A nanobody against ketosteroid isomerase from an unclassified Haladaptatus

The binder covered a patch of strands and loops on this ketosteroid isomerase, where a cluster of aspartates lay beside exposed hydrophobic side chains and a stretch bearing arginines. All structures and outcomes were computed, with the effect of each substitution inferred from a prediction of the interface rather than measured.

Target sequence: MDSEVVVRAYYDAIDAHDYETFAGLFAPDVVHYRPDRTIEGRDTLVSFMRDDRPNKETSHELSRIAENGGTTVAEGRLLDADGDVLFAFEDDFSLTDGQITEIRTRTR

Starting nanobody: EVQLVESGGGLVQTGDSLRLSCAASGSTDNIYYMAWFRQAPGKQRELVARVKRSGNIKYADFAKVRFTISRDTAKQTVYLQMSSLRPEDTAVYYCAVVRFDLLYWGQGTQVTVSS

The two are predicted to dock like this:
């Protein structure tokens, strides 16, 4: 499966609140490194996105997706329902057998 | 990590004014909004007011007339000016900050309004 397709599905599932599709994108032991927190494990990551985000009415505005040496990089901005920016990001995705095994999020 | 320090609570009389202050420290870049919540005994924590980085402000209905939120971006400090206080305003007031997409809480400051 094309890594760009999986990465776009990641953002689309979050924004659609489709947490069953979202969960299916990850290896069971996926790790998400974030500026303020590391989230370990598929169940914890899904629970965070479903239950714990302070603002769930968001959209990911992507400006670039590119492959670089086995990693897929996505750049964009997270917007709230009013179009105000929560933050700008760069996400590095690592995939094995079509499943996401690691995400590294940096903010700009 | 964001650390939040509230101050300005206390015991006051009906009709008094009180100004709450909350300073954010530590990693304070990318604070999306700052807010005040309150929790009276036996009740759920409820929004009082919040201000986004954009300047957009929201008040709970009970706060619109008597309370004013403001933010000093240089100091990363949010204020709540409370006027014409009533016994029903008695609560623990909590500062809250969203940085990126994570919510941080202060320890709370008690406001008690005697009749």

Residues are numbered sequentially along each chain, without an antibody numbering scheme. In the starting model, the binder's CDR1 and CDR2 faced the target's aspartate cluster, while CDR3 reached across target residues 34 to 37, P54 and F87. Each variant was compared with the parent sequence, meaning the best design up to that point.

1. The way I saw it, D to S at position 101 was a large loss for predicted binding. This CDR3 aspartate had formed a salt bridge with target R34 and rested against F87. With serine, the model could not place the binder reliably, which suggested that a small, neutral hydroxyl was no substitute for the charge.

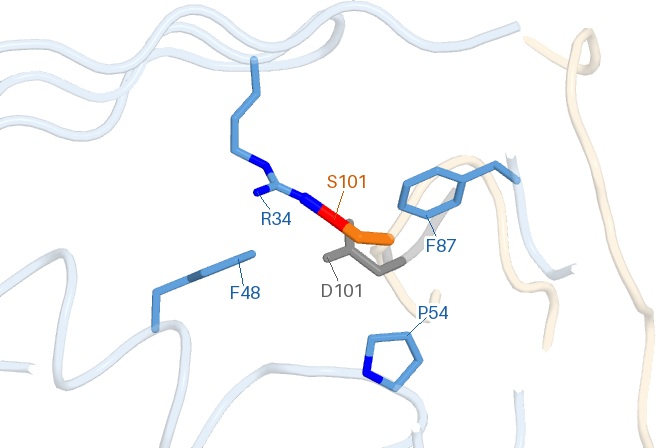
D to S at position 101 near target R34 and F87, with the old side chain gray, the new one orange and target residues blue. Here and below, any dashes link polar atoms that lie close in one sampled model; a bond that most other predictions lack is treated as absent in the text.

2. For R to Y at position 53, the model expected binding to hold. The CDR2 arginine had hydrogen bonded to the backbone of target V85 and L86, whereas tyrosine made no lasting contact. Those bonds apparently contributed little, and the parent sequence stayed.

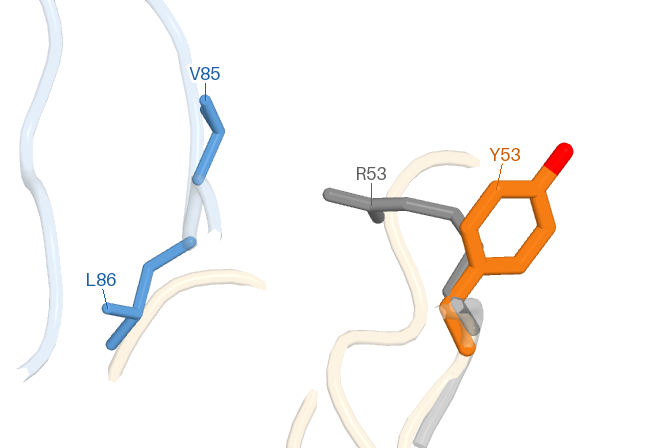
R to Y at binder position 53, with target V85 and L86.

3. According to the prediction, F to P at position 100 made the binder much worse at holding the target. The CDR3 phenylalanine had lain against target P35, F87 and T107, and the variant had no dependable pose. Proline offers less hydrophobic reach and restricts the backbone, and either could have been responsible.

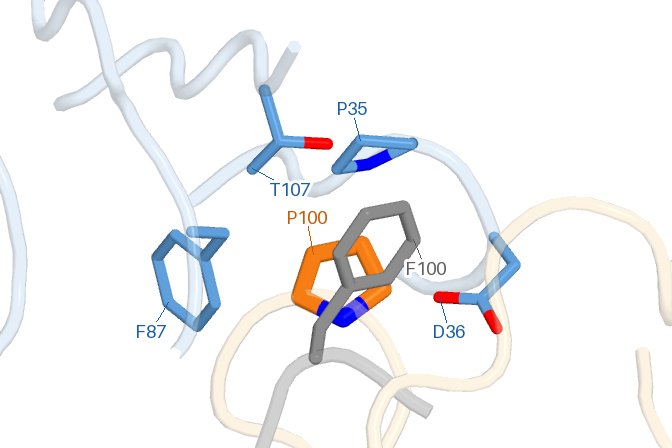
F to P at position 100, with target P35, F87 and T107.

4. I called the combination of K to S at position 52, R to W at 99, L to V at 102 and Y to F at 104 a heavy loser for predicted binding. Binder K52 had paired with target D80, D82 and D84, R99 and Y104 had bonded to D36, and L102 had touched D36, R37 and F48. No convincing complex emerged. Removing so much polar pairing was a plausible cause, though no substitution could be singled out.

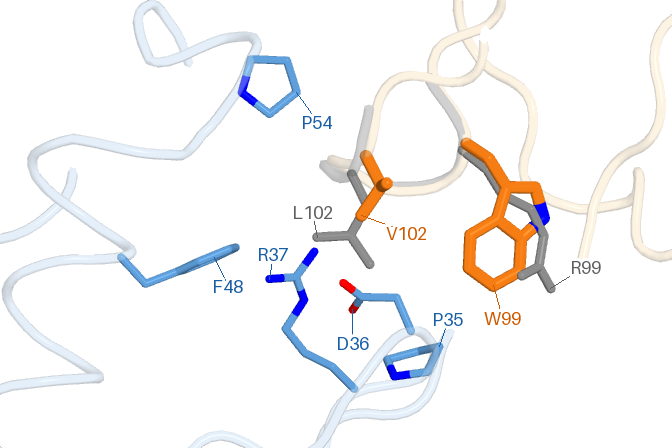
L to V at position 102 and R to W at 99, with target D36, R37 and F48.

5. Carrying D to E at position 101, the binder was predicted to bind far better than the parent sequence. Glutamate kept the salt bridge to target R34 and the contact with F87, added a salt bridge to target R53, and lay against that arginine and L78. The extra methylene probably let the same charge reach further while burying more surface. Binder L102 lost its contact with target F48, but the variant became the parent sequence.

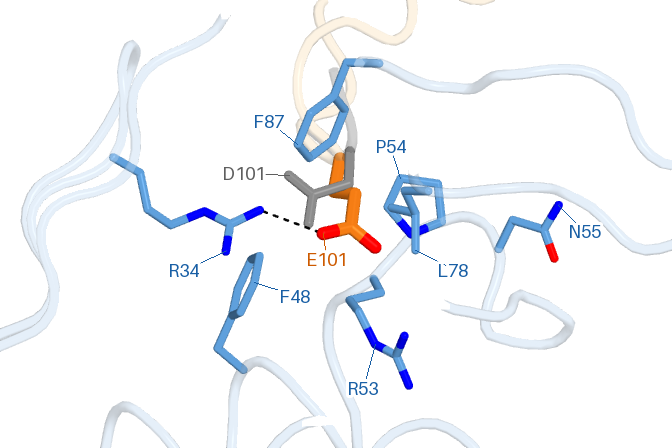
D to E at position 101, with target R34, R53, L78 and F87.

6. With L to Y at position 103 in place, binding was expected to increase relative to the parent sequence. The CDR3 leucine had by now only grazed target P54, whereas tyrosine sat against it, and aromatic rings pair well with proline. Binder Y104 also settled against target D36, while E101 lost its salt bridge to target R53. The tyrosine was carried forward.

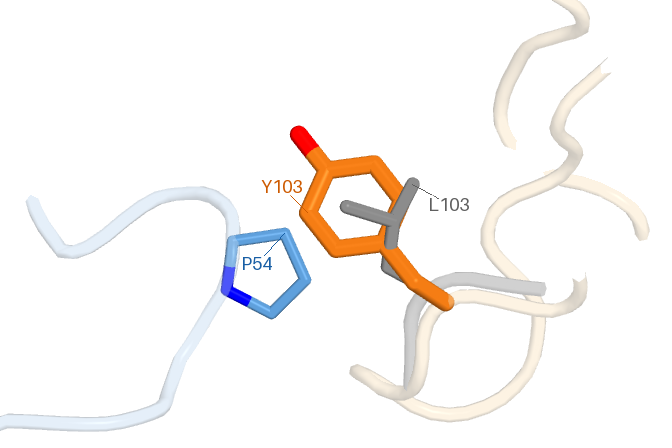
L to Y at position 103, with target P54.

7. To my eye, N to T at position 30, V to K at 98, R to P at 99 and E to L at 101 were together a large loss for modelled binding. Binder N30, in CDR1, had been marginal to the interface, but V98 had touched target P54, and R99 and E101 had paired with D36 and R34. The binder's placement became uncertain. Losing the acid fitted the serine result, although the CDR3 proline or the new lysine could also have hurt.

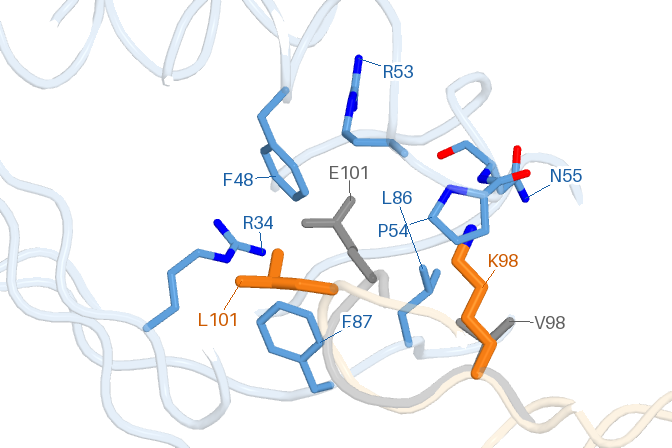
E to L at position 101 and V to K at 98, laid onto the earlier design's pose, with target R34, P54 and F87.

8. For Y to I at position 32, F to I at 100, E to F at 101 and Y to N at 104, the model expected binding to fall sharply. Binder Y32, in CDR1, had hydrogen bonded to target N55 and D80 and leaned on L86. Isoleucine could not supply those bonds, nor phenylalanine the salt bridge to target R34, and the rings at 100 and 104 beside target D36 were gone too. With no trustworthy pose, these effects could not be separated.

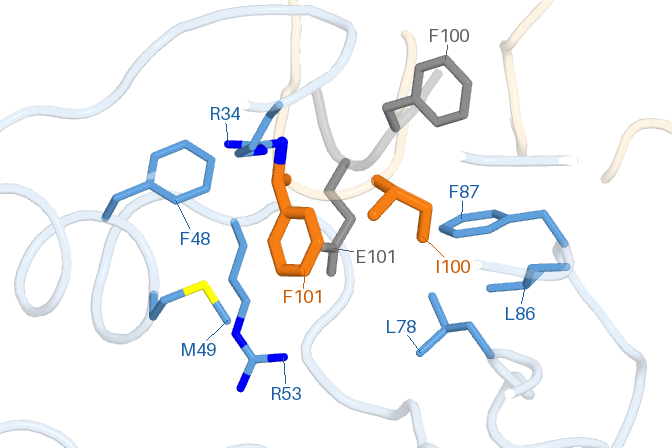
E to F at position 101 and F to I at 100, with target R34, L78 and F87.

9. In the prediction, K to H at position 52 left the binder far worse at holding the target. The CDR2 lysine had placed its charge among target D80, D82 and D84, and without it the model found no reliable arrangement. Histidine is shorter and mostly neutral, so the cluster seemed to need a positive charge on a long side chain.

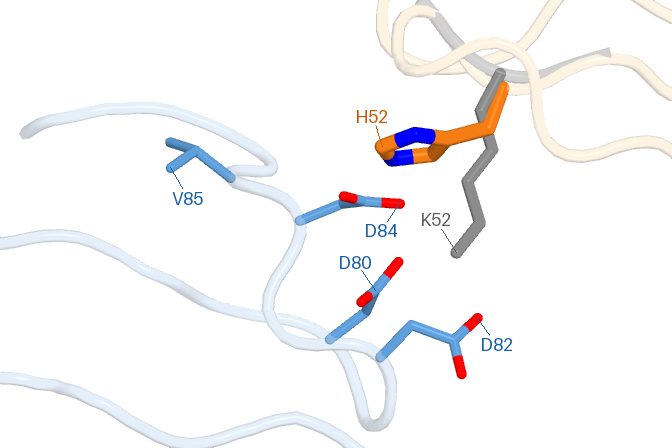
K to H at position 52, laid onto the earlier design's pose, with target D80, D82 and D84.

10. I rated Y to D at position 32, K to R at 52, S to I at 54 and R to I at 99 a heavy loser for computed binding. No settled pose was found. The new aspartate would have faced target D80, inviting repulsion, and the isoleucines could not replace the bonds from binder S54 to target D84 or from R99 to D36. Arginine kept the charge at 52, but could not be judged in this company.

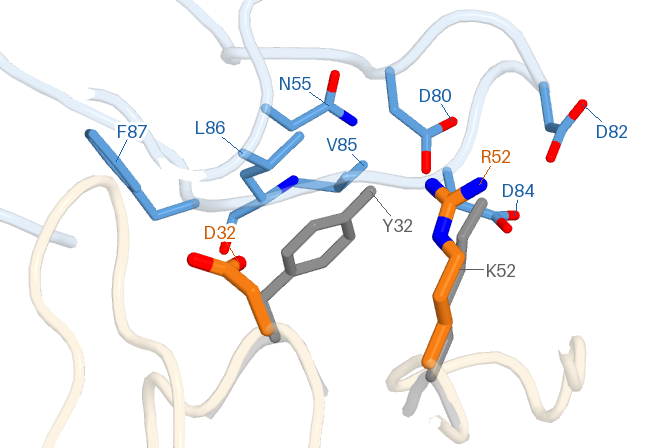
Y to D at position 32 and K to R at 52, laid onto the earlier design's pose, with target N55, D80, D82 and D84.

11. Carrying F to L at position 100, E to D at 101, L to G at 102 and Y to L at 103, the binder was expected to bind far worse than the parent sequence. This undid the earlier gains at 101 and 103, trimmed the side chain facing target P35 and F87, and removed the one against D36 and R37. The complex was no longer well defined. The reversions probably contributed, and glycine may have loosened CDR3.

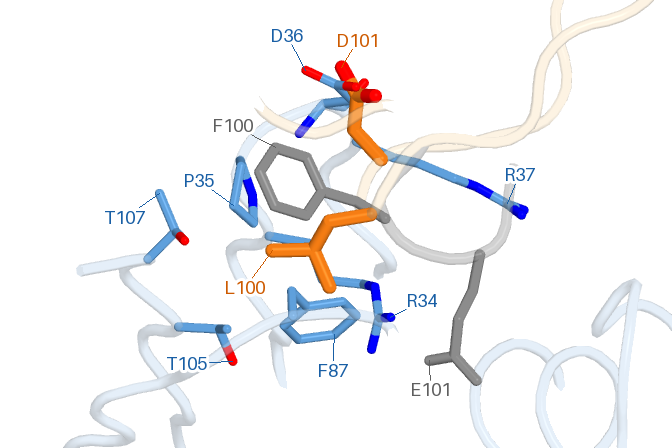
E to D at position 101 and F to L at 100, laid onto the earlier design's pose, with target R34, P35 and F87.

12. Once R to M at position 53, F to L at 100, L to R at 102 and Y to R at 104 were combined, predicted binding increased over the parent sequence. Binder L100 still lay against target P35, D36 and F87, gave up T107, and hydrogen bonded through its backbone to R34. Binder N30 gained contact with target F87. However, M53 and R104 made no persistent contact, R99 lost its salt bridge to target D36, and R102 rested on target R37 despite their like charges. The contacts did not readily explain the gain, and the whole set was carried forward.

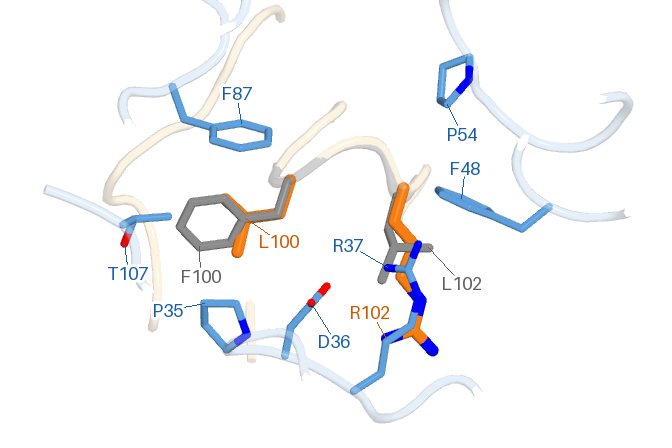
F to L at position 100 and L to R at 102, with target P35, D36, R37 and F87.

13. As I read it, E to V at position 101 was a large loss for predicted binding. Valine still touched target R53 and F87, but lost the salt bridge to R34 and the contact with L78. Hydrophobic contact from a short side chain was apparently not enough here.

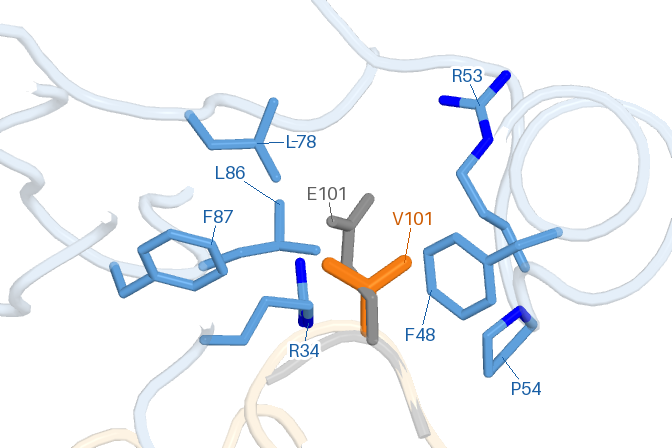
E to V at position 101, with target R34, R53, L78 and F87.

14. For S to A at position 54, R to H at 99, E to T at 101 and R to K at 102, the model expected binding to drop steeply. It gave no credible pose. Binder R99 had hardly reached target D36, and lysine preserved the charge beside R37. The likelier causes were the loss of the acid facing target R34 and of the hydroxyl bonded to D84, though neither was isolated here.

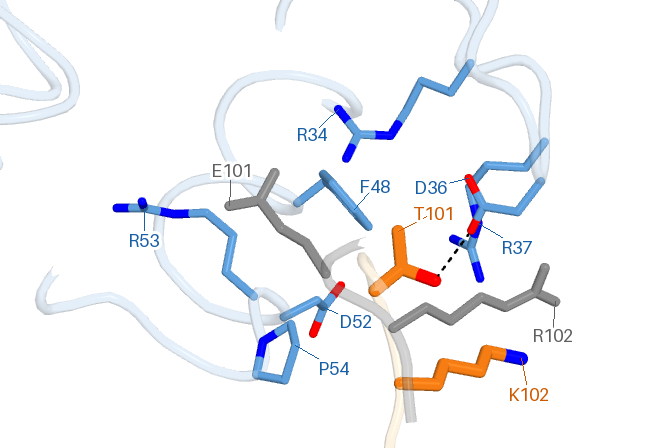
E to T at position 101 and R to K at 102, with target R34, R37 and R53.

15. According to the prediction, L to F at position 100 made the binder no better or worse at holding the target. Phenylalanine kept the contacts with target P35, D36 and F87 and regained T107, while the backbone hydrogen bond moved from R34 to R37. Either hydrophobic residue seemed to serve, so leucine was unlikely to explain the gain in variant 12 alone. The parent sequence kept it.

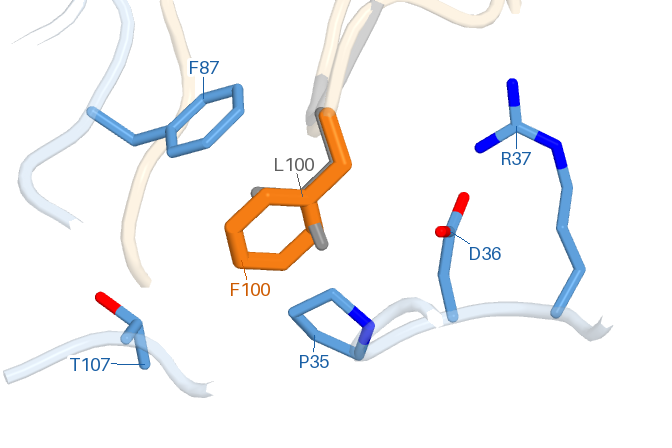
L to F at position 100, with target P35, R37, F87 and T107.

16. I called Y to R at position 103 neutral for predicted binding. Arginine lay against target P54 as tyrosine had, suggesting that a long side chain with a flat end could do without aromaticity. Binder N30 gained a hydrogen bond and packing with target T107, while L100 lost its backbone bond to R34. Tyrosine stayed.

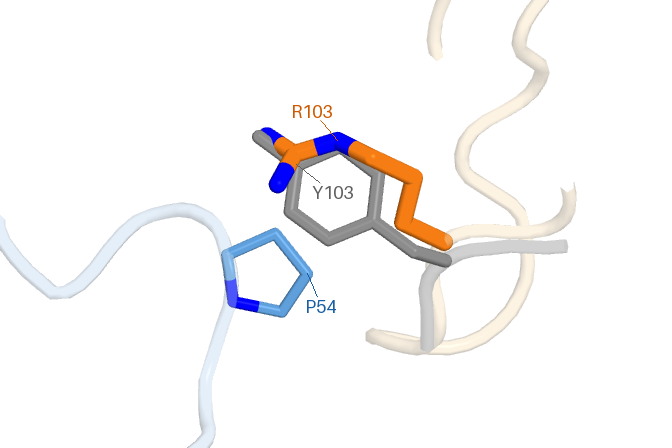
Y to R at position 103, with target P54.

17. Carrying L to R at position 100, the binder was modelled as binding much worse than the parent sequence. Arginine touched target P35 and hydrogen bonded to T107, but lost D36, F87 and the backbone bond to R34. Binder N30 also left target F87. A charged side chain seemed poorly suited to covering this hydrophobic spot.

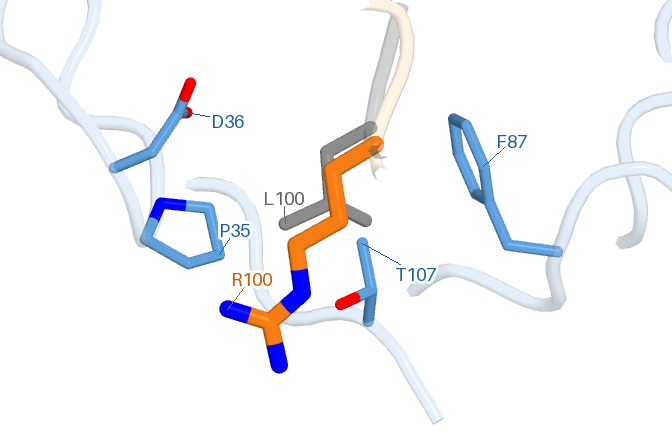
L to R at position 100, with target P35, D36, F87 and T107.

18. With S to T at position 54, N to S at 56, E to Y at 101 and R to Y at 102, binding was expected to decrease greatly relative to the parent sequence. The pose was unresolved. Threonine kept a hydroxyl for target D84, binder N56 had only brushed D82, and tyrosine at 102 removed a like charge beside R37. Losing the glutamate facing target R34 was again the main suspect, without being separable from the rest.

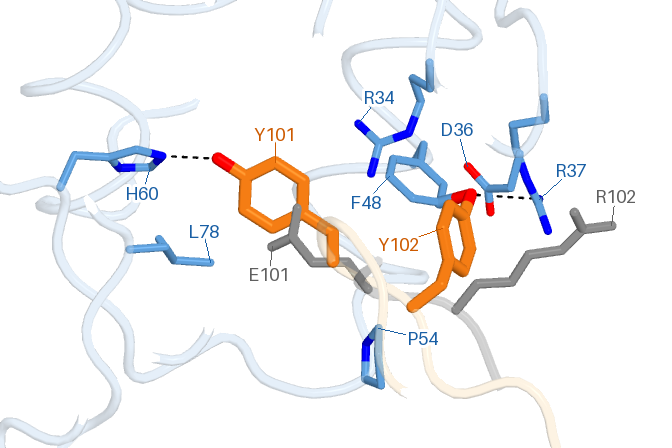
E to Y at position 101 and R to Y at 102, with target R34, R37 and L78.

The best design was variant 12, which had a confidently modelled interface and was predicted to bind far better than the start. It differed by R to M at position 53, F to L at 100, D to E at 101, L to R at 102, L to Y at 103 and Y to R at 104.

Final nanobody: EVQLVESGGGLVQTGDSLRLSCAASGSTDNIYYMAWFRQAPGKQRELVARVKMSGNIKYADFAKVRFTISRDTAKQTVYLQMSSLRPEDTAVYYCAVVRLERYRWGQGTQVTVSS

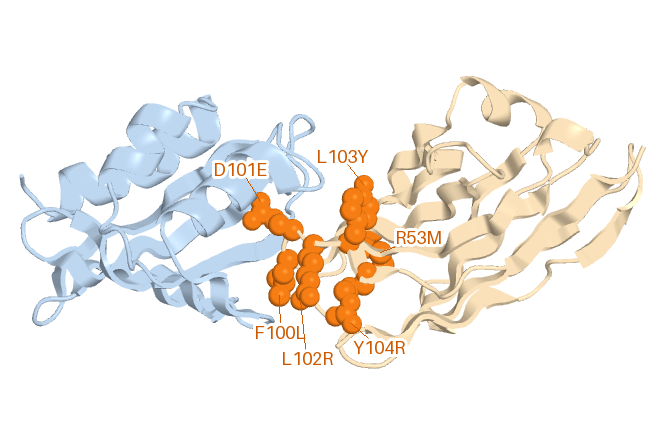
The final complex, with the target pale blue, the binder pale orange and the side chains that differ from the start as orange spheres.

The predictions favored opposite charges at two binder positions: lysine at 52 among target D80, D82 and D84, and glutamate at 101 against target R34, L78 and F87. They also favored leucine or phenylalanine at 100 to cover target P35 and F87, and tyrosine or arginine at 103 against P54. Binder Y32 and S54 kept their hydrogen bonds at the aspartate cluster, though neither was tested alone. Position 53 tolerated losing its contacts, and the arginines at 102 and 104 had no individually established benefit. The choices to avoid, by these predictions, were histidine at 52, proline or arginine at 100, and any uncharged residue at 101, since every variant lacking an acid there fared far worse.